Mutating a nanobody against an Smr domain protein

The target is an Smr domain-containing protein from Dielma fastidiosa, possibly a single domain of the full protein. The site spans a strand at its N-terminus, the loop that follows and one face of a neighboring helix.

Target sequence: MRKTIDLHGCLTSQAKAYLLKTLDSCPSSVSELVVIHGSNHGDKLAQLVRKQIKHPRISKIFLTMNPGETILELKAVKTGIKK

Starting nanobody: QVQLQESGGGLVQAGGSLRLSCAASERLDSFSIVGWFRQGPGKEREFAAAINWFFGRTYYADSVKGRFTISRDNDKNTVYLQMNSLKPDDTAVYYCAASLDDILRRFERGEGDDYWGQGTQVTVSS

Here is the predicted structure of the unmutated complex.
């Protein structure tokens, strides 16, 4: 199952809080989180999602042909794997 | 499987008020957008109001703006629709809906794979 969130218009701190809360509350049935963050001026949101975010649910980070989005592959099991 | 259950519908005179509630079998904070649609007699279902669960931002159809207020209570796992200054044209079945996606325009069109309640009837008499 896939979930999508959109970080456009967020301050970087708001986007981080939203992304972390989403990962915390995301049902185990969701295997991919699609994060829309844009690619216009500045890439702070893209860097946050792709380089800076740390969360135990994330197994892989995928780029797509759309530079304004990132896909986070999520772990299928809530085992508390390294944070 | 997500189950949504609306309550609070009924008969009210024009100018009156009602408050609708929607309870969920799953945590509503696992959704991005929760909102209300309505379907009047002989009409297609239309968007009424939505709330982004994390930020608490609210959105309204023009036809209800200023009269309806959507709100949430995360502790009670409930979303509300306060309807004031009701008109006969507000007569409809009101549906609660929830989306995993926070793409507002998709939600407003009712075209996503969203979760829906069974509806509650609101009737506004002259």
């Amino acid at each position: 199952m896939r979930k999508t969130i959109d970080l456009h218009g967020c301050l970087t701190s708001q986007a981080k809080a939203y992304l972390l809360k989403t990962l915390d509350s995301c049902p185990s049935s969701v295997s991919e989180l699609v994060v829309i963050h844009g690619s216009n001026h500045g890439d702070k949101l893209a860097q946050l999602v792709r380089k800076q975010i740390k969360h135990p649910r994330i197994s892989k980070i995928f780029l797509t042909m759309n530079p304004g989005e990132t896909i986070l592959e999520l772990k299928a099991v809530k085992t508390g794997i390294k944070k | 499987q997500v189950q949504l259950q609306e309550s609070g519908g009924g008969l009210v005179q024009a100018g009156g008020s009602l408050r609708l509630s929607c309870a969920a079998s799953e945590r509503l904070d696992s959704f991005s957008i929760v909102g209300w649609f309505r379907q009047g007699p002989g009409k297609e279902r239309e968007f009424a109001a939505a709330i982004n669960w994390f930020f608490g931002r609210t959105y309204y159809a023009d036809s209800v703006k200023g009269r309806f207020t959507i709100s949430r209570d995360n502790d009670k796992n409930t979303v509300y629709l306060q309807m004031n200054s009701l008109k006969p044209d507000d007569t409809a079945v009101y549906y609660c809906a929830a989306s995993l996606d926070d793409i507002l325009r998709r939600f407003e069109r009712g075209e996503g794979d969203d979760y829906w309640g069974q509806g509650t009837q609101v009737t506004v008499s002259s």

Every structure and outcome here is a computed prediction, and none comes from an experiment. Residues are numbered sequentially along each chain, without an antibody numbering scheme.

All three of the nanobody's binding loops reach the site. CDR1 meets target Lys3, Lys21, Ser25 and Pro27, CDR2 lies against the helix and target Cys10, and CDR3 runs along the strand. Each candidate is built from, and compared with, the parent sequence, meaning the best design so far. All mutations are in the nanobody.

What happens with Ser32Asp in CDR1 and Leu100Gln in CDR3?

Result: The pair is predicted to be very harmful. In the parent, Ser32 only grazes target Lys3, Thr4, Ile5 and Tyr18, while Leu100 rests against target Met1 and Lys3. The candidate has no reliable binding pose. Added charge or lost hydrophobic contact could be responsible, and this pairing cannot separate them.

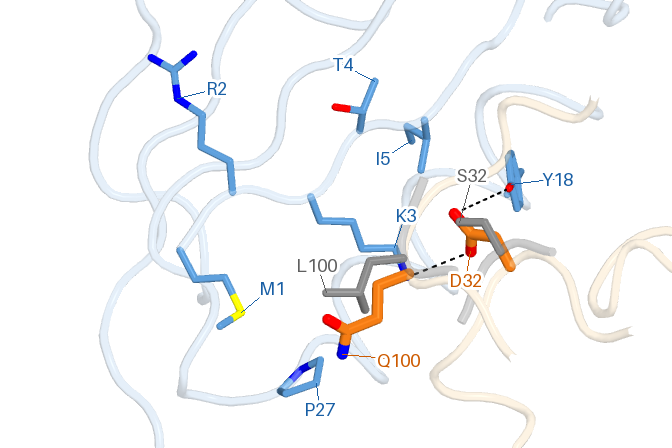
Ser32Asp and Leu100Gln near target Met1, Lys3, Thr4 and Tyr18, with old side chains gray, new ones orange and target residues blue. Throughout, dashed lines are the polar contacts of just the one model drawn; the description keeps to bonds found in a majority of the models.

How does Ser32Arg fare alongside Asp102Gly in CDR3?

Result: These mutations are predicted to be strongly harmful. The parent's Asp102 pairs its backbone with target Thr4, touches Ile5 and Asp6, and hydrogen bonds to the Asp6 backbone and to Tyr18. Glycine removes that side chain while arginine adds bulk at 32. No dependable complex emerges, and either change could be the cause.

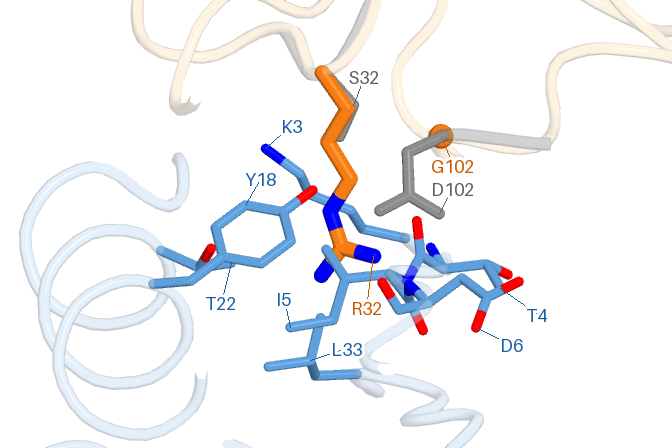
Ser32Arg and Asp102Gly overlaid on the parent's pose, near target Thr4, Ile5, Asp6 and Tyr18.

What does Ser32Asp do alone?

Result: It is predicted to be very harmful, leaving the nanobody without a settled position. Serine's light contact with the target strand and Tyr18 evidently does not mean there is room to spare. A larger, charged group may be hard to bury there.

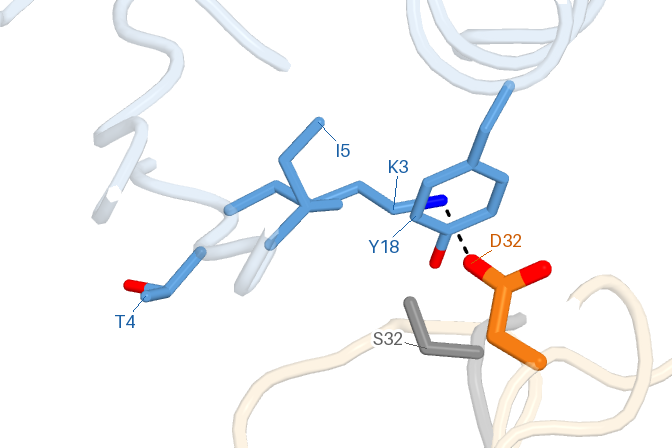
Ser32Asp beside target Lys3, Thr4, Ile5 and Tyr18.

What is the effect of Asp102Ser?

Result: The prediction is a large harmful effect, with no trustworthy pose. Serine is polar but shorter and uncharged, so it probably cannot reproduce aspartate's bonds to the target's Asp6 backbone and Tyr18.

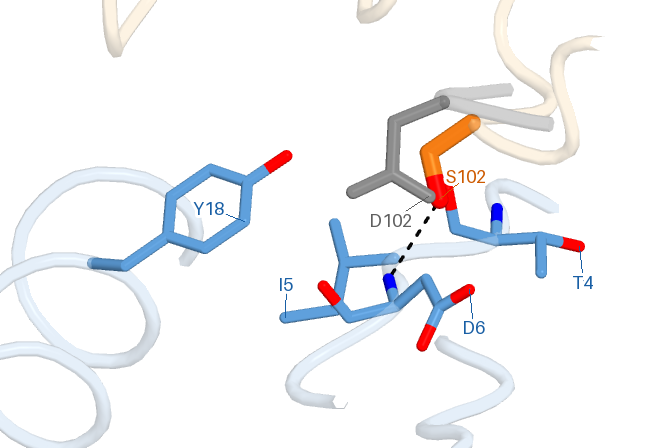
Asp102Ser with target Thr4, Ile5, Asp6 and Tyr18.

And Asp102Ile?

Result: Isoleucine is also predicted to be strongly harmful, and its placement is uncertain. It could in principle lie against target Ile5, but its branched hydrocarbon side chain offers nothing to aspartate's hydrogen-bonding partners.

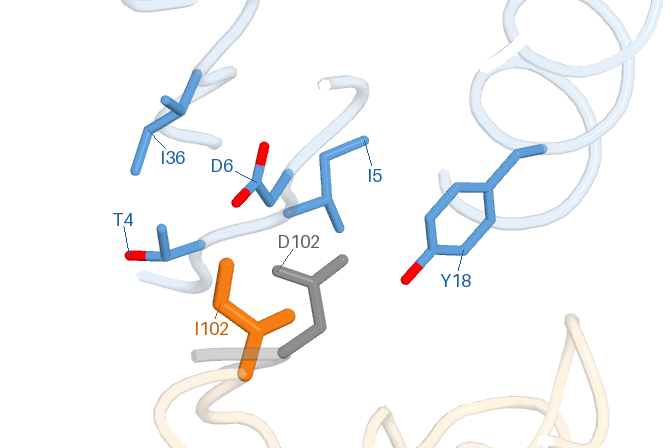
Asp102Ile among target Thr4, Asp6, Tyr18 and Ile36.

What follows from Phe54Ser in CDR2?

Result: This mutation is predicted to be very harmful. The parent's phenylalanine covers Ala17, Tyr18 and Lys21 on the target helix, whereas the candidate finds no convincing fit. A small polar side chain probably leaves that surface uncovered.

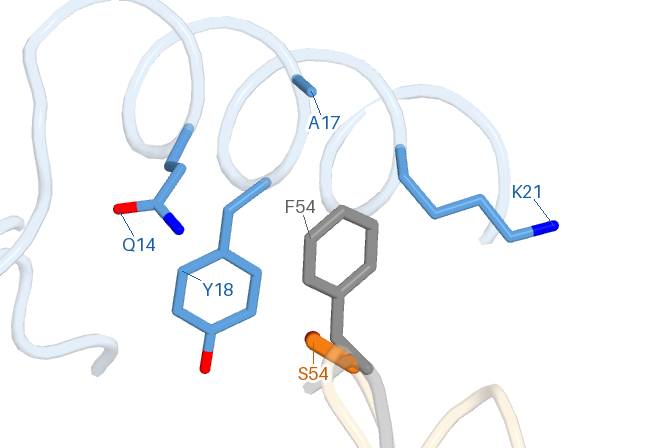
Phe54Ser facing target Ala17, Tyr18 and Lys21.

How does Asp102His compare with the parent?

Result: Histidine is predicted to be highly harmful, and the complex cannot be placed with confidence. Its ring can form hydrogen bonds, but may be too large for aspartate's place between the target strand and Tyr18.

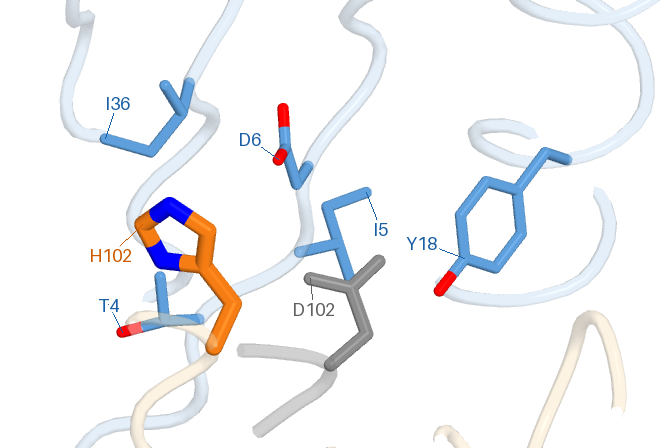
Asp102His near target Thr4, Ile5, Asp6 and Tyr18.

What about Ser32Gln with Asp102Tyr?

Result: Together they are predicted to be very harmful, yielding no reliable arrangement. Both enlarge side chains that face the target strand and Tyr18. Crowding is plausible, although neither mutation is tested alone.

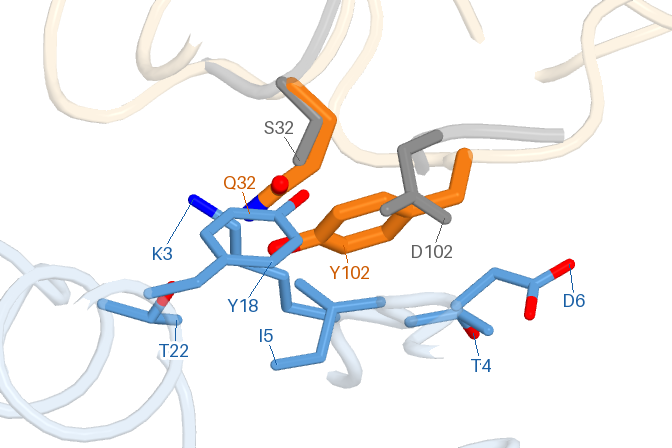
Ser32Gln and Asp102Tyr overlaid on the parent's pose, with target Thr4, Ile5, Asp6 and Tyr18.

What does Ile103Arg do in CDR3?

Result: It is predicted to be helpful. Isoleucine touches target Thr4, while the longer arginine reaches target Ile36. Nanobody Leu100 gains a backbone hydrogen bond with Thr4, and nanobody Asp101 loses its hydrogen bonds to that residue. The benefit may come from longer reach and better backbone pairing, since no salt bridge appears for the arginine. Arg103 joins the parent sequence.

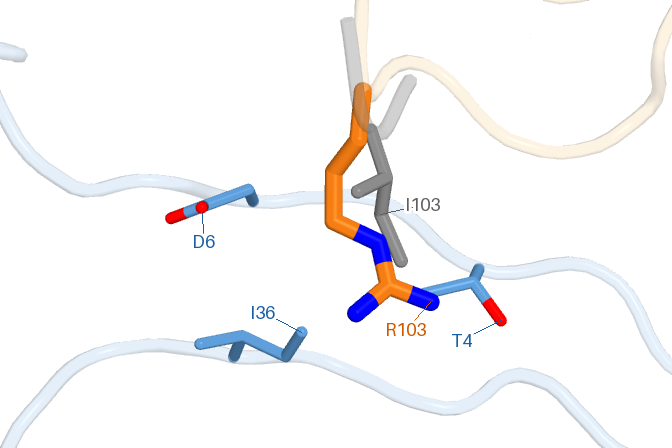
Ile103Arg with target Thr4, Asp6 and Ile36.

How do Arg103Asp and Gly110Gln, both in CDR3, perform?

Result: The combination is predicted to be strongly harmful, with no credible pose. Aspartate is probably too short for arginine's contact with target Ile36, and could repel target Asp6. Gly110 has no consistent contact with the target, but replacing it might reshape the loop, so the cause remains open.

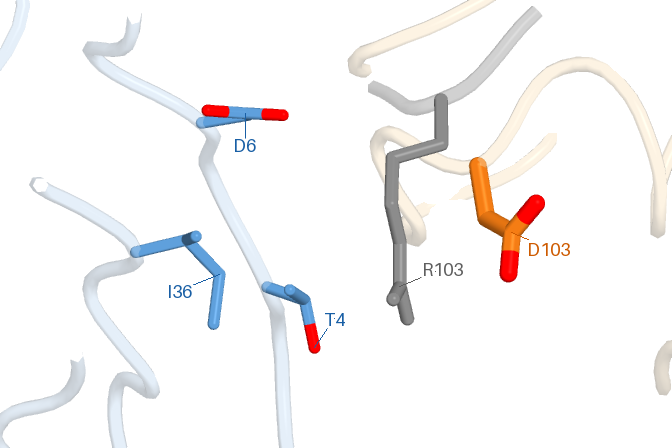
Arg103Asp near target Thr4, Asp6 and Ile36.

What happens when Asp102Gly is paired with Tyr115Trp at the end of CDR3?

Result: The pair is predicted to be harmless, about level with the parent. Gly102 keeps the backbone pairing with target Thr4 but loses aspartate's other contacts. Trp115 rests on target Met1, which tyrosine only brushes. Elsewhere, nanobody Ser32 bonds to the Thr4 backbone, Phe55 touches target Gln14 and Arg103 touches Thr4, while Asp29 loses its bond to target Ser25.

The new contacts may offset the losses, so the Asp102 side chain is not indispensable in every setting. Neither mutation is carried forward.

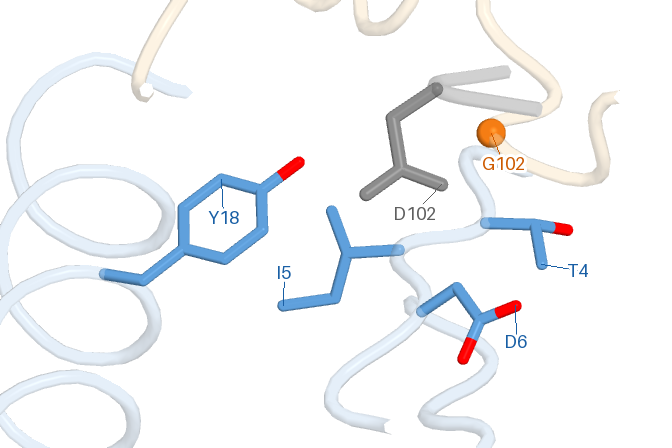
Asp102Gly beside target Thr4, Ile5, Asp6 and Tyr18.

What comes of Asp101His in CDR3?

Result: Histidine here is predicted to be helpful. The parent's aspartate merely touches target Thr4. Histidine hydrogen bonds to it and also lies against target Arg2, and nanobody Ser32 gains a bond to the Thr4 backbone. A flat, polar ring seems suited to covering this strand while still bonding to it. His101 is kept.

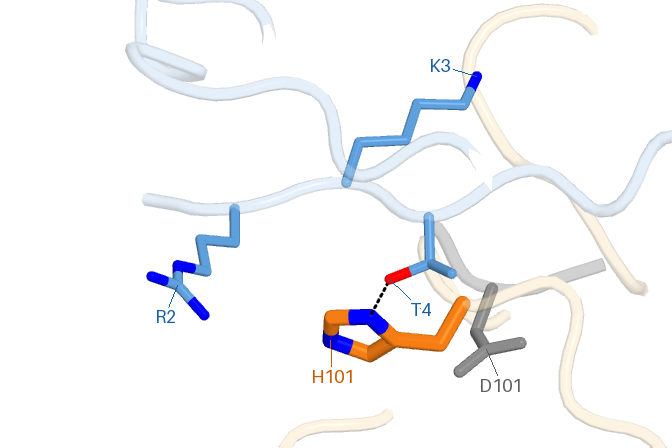
Asp101His along target Arg2, Lys3 and Thr4.

How does Leu100Arg fare with Asp102Gln?

Result: This candidate's mutations are predicted to be very harmful, and it has no well-defined pose. Leu100 lies against target Lys3 and pairs with the Thr4 backbone, so arginine would bring positive charge close to a lysine. Glutamine lengthens and neutralizes the side chain at 102. Either could disturb the fit along the strand.

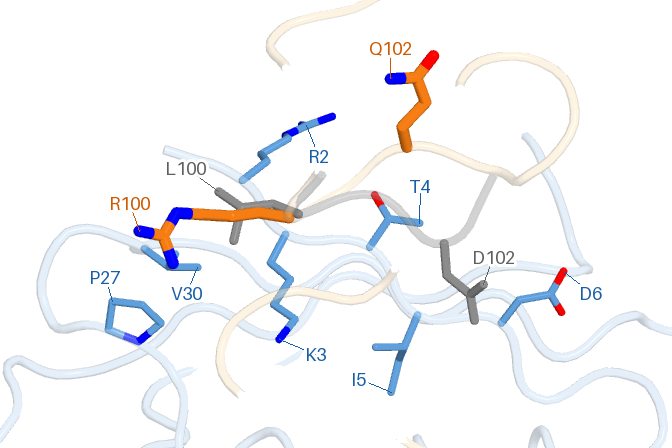
Leu100Arg and Asp102Gln overlaid on the parent's pose, near target Arg2, Lys3, Thr4 and Asp6.

What is the effect of Phe54Leu with Leu104Ile in CDR3?

Result: A strongly harmful effect is predicted, with no secure placement on the target. Leucine replaces the ring that covers target Ala17, Tyr18 and Lys21. Leu104 makes no lasting target contact, though it could influence the shape of its loop.

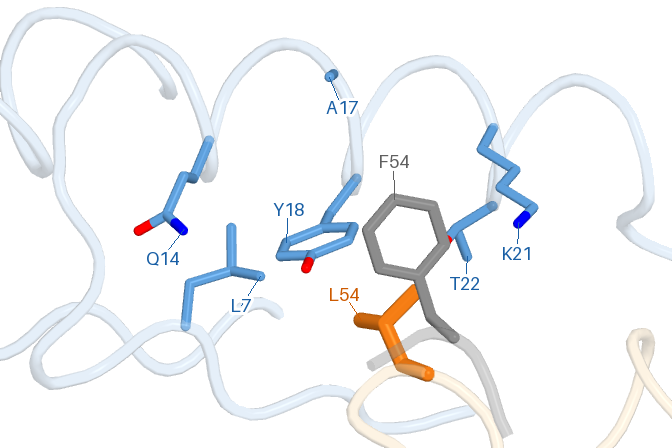
Phe54Leu facing target Ala17, Tyr18, Lys21 and Thr22.

What does Phe54Leu do by itself?

Result: Alone, it is still predicted to be very harmful and again gives no reliable complex. It is therefore enough to account for the previous outcome. Leucine is hydrophobic, so its shape may be what fits the helix poorly in this parent.

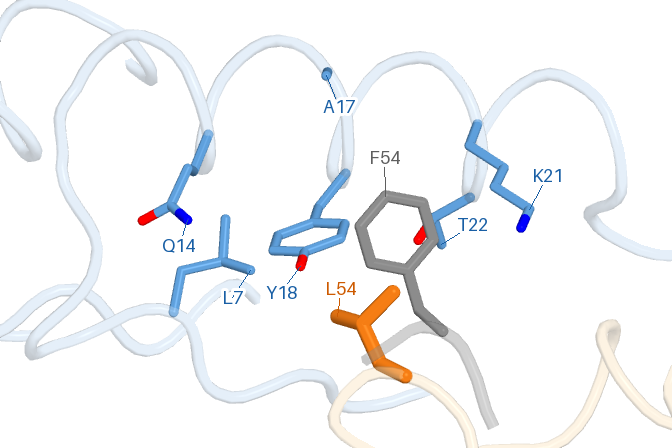
Phe54Leu with target Gln14, Ala17, Tyr18 and Lys21.

How does Ser32Asp behave in the current parent?

Result: Once more it is predicted to be highly harmful, with the pose unresolved. Ser32 now hydrogen bonds to the backbone of target Thr4. Aspartate takes more space and normally cannot donate a hydrogen bond as serine's hydroxyl can.

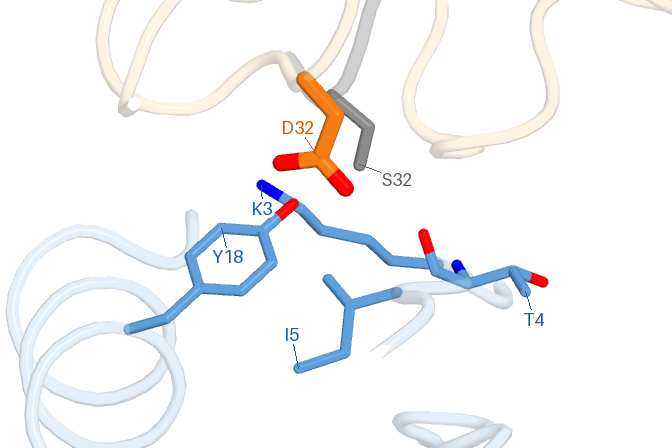
Ser32Asp near target Lys3, Thr4, Ile5 and Tyr18.

What follows from Ser30Gly in CDR1?

Result: Glycine is predicted to be helpful. It retains serine's backbone hydrogen bond to target Lys3 and gives up the contact with target Pro27. Nanobody Asp29 recovers a salt bridge with target Lys21 that is present in the starting design. Glycine's flexibility may let the loop settle more favorably, and Gly30 enters the parent sequence.

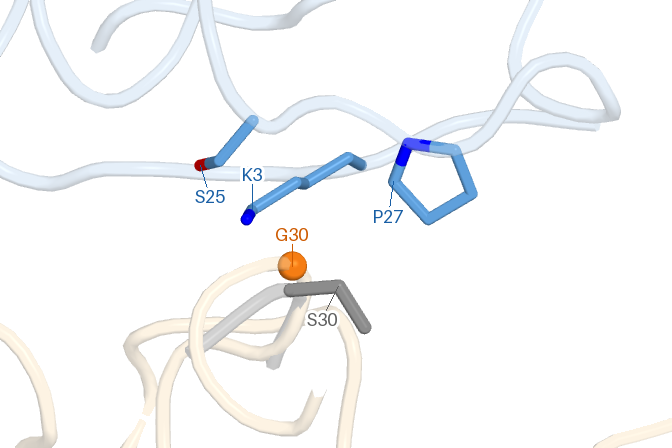
Ser30Gly among target Lys3, Ser25 and Pro27.

What about Ser32Asn?

Result: Asparagine is predicted to be strongly harmful, and no convincing complex forms in the model. It is neutral and can donate hydrogen bonds, yet does not stand in for serine at the target's Thr4 backbone. Size is thus a likelier common explanation than charge for the outcomes at 32.

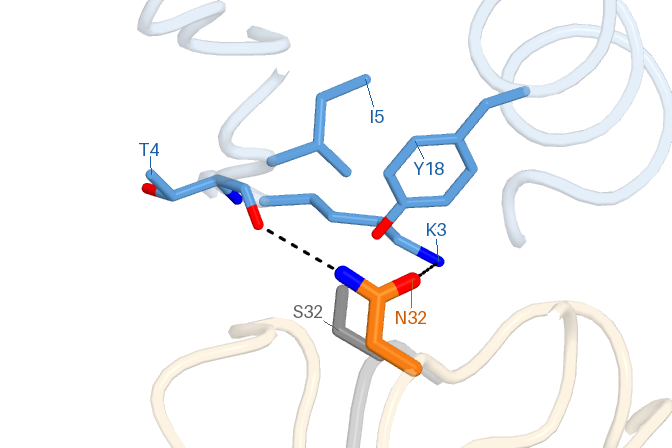
Ser32Asn beside target Lys3, Thr4, Ile5 and Tyr18.

How do Phe54Ile and Phe55Leu fare together in CDR2?

Result: The pair is predicted to be helpful. Ile54 keeps contact with target Tyr18 and Lys21 and trades Ala17 for Thr22. Leu55 lies against target Cys10 and Tyr18, as phenylalanine does. Nanobody Asn52 gains a hydrogen bond to Tyr18, and nanobody Arg57 one to the target's Gly9 backbone. Asp29 gains contact with target Ser25 but loses its salt bridge.

The smaller side chains may let CDR2 sit closer. Because leucine alone at 54 is harmful, the gain could depend on isoleucine's branching, the change at 55, or both. Both mutations are kept.

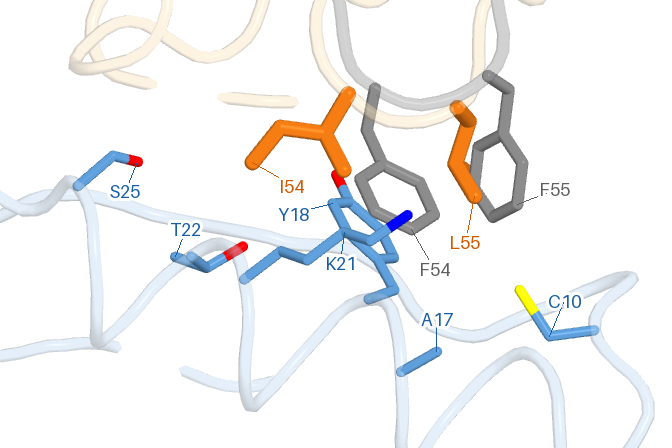
Phe54Ile and Phe55Leu against target Cys10, Tyr18, Lys21 and Thr22.

This candidate is the best overall, carrying Ser30Gly, Phe54Ile, Phe55Leu, Asp101His and Ile103Arg. It is predicted to be far better than the starting nanobody, and its interface is modelled with confidence.

Final sequence: QVQLQESGGGLVQAGGSLRLSCAASERLDGFSIVGWFRQGPGKEREFAAAINWILGRTYYADSVKGRFTISRDNDKNTVYLQMNSLKPDDTAVYYCAASLHDRLRRFERGEGDDYWGQGTQVTVSS

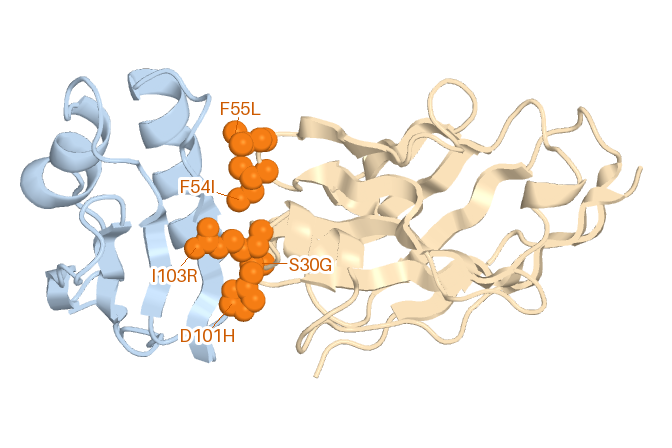
The whole final complex, with the target pale blue, the nanobody pale orange and side chains that differ from the start as orange spheres.

The predictions favor a binder that grips the target strand around Thr4 and surrounds Tyr18 on the helix. Along the strand, they favor backbone pairing from nanobody positions 100 and 102, leucine at 100 against target Met1 and Lys3, a hydrogen-bonding histidine at 101, and a long arginine at 103 reaching target Ile36. Aspartate is the best-supported choice at 102, where it bonds to the target's Asp6 backbone and Tyr18. Glycine is tolerated there only in a candidate that also has Arg103 and Trp115.

In CDR1, the predictions favor small residues: glycine at 30, and serine at 32 bonding to the target's Thr4 backbone. In CDR2, they favor hydrophobic side chains of the right shape, with Ile54 and Leu55 together against target Tyr18, supported by hydrogen bonds from Asn52 and Arg57. They disfavor enlarging residue 32, putting serine, isoleucine or histidine at 102, and changing Phe54 alone to serine or leucine. Polar replacements at 100 and aspartate at 103 also warrant caution, though they appear only alongside other mutations.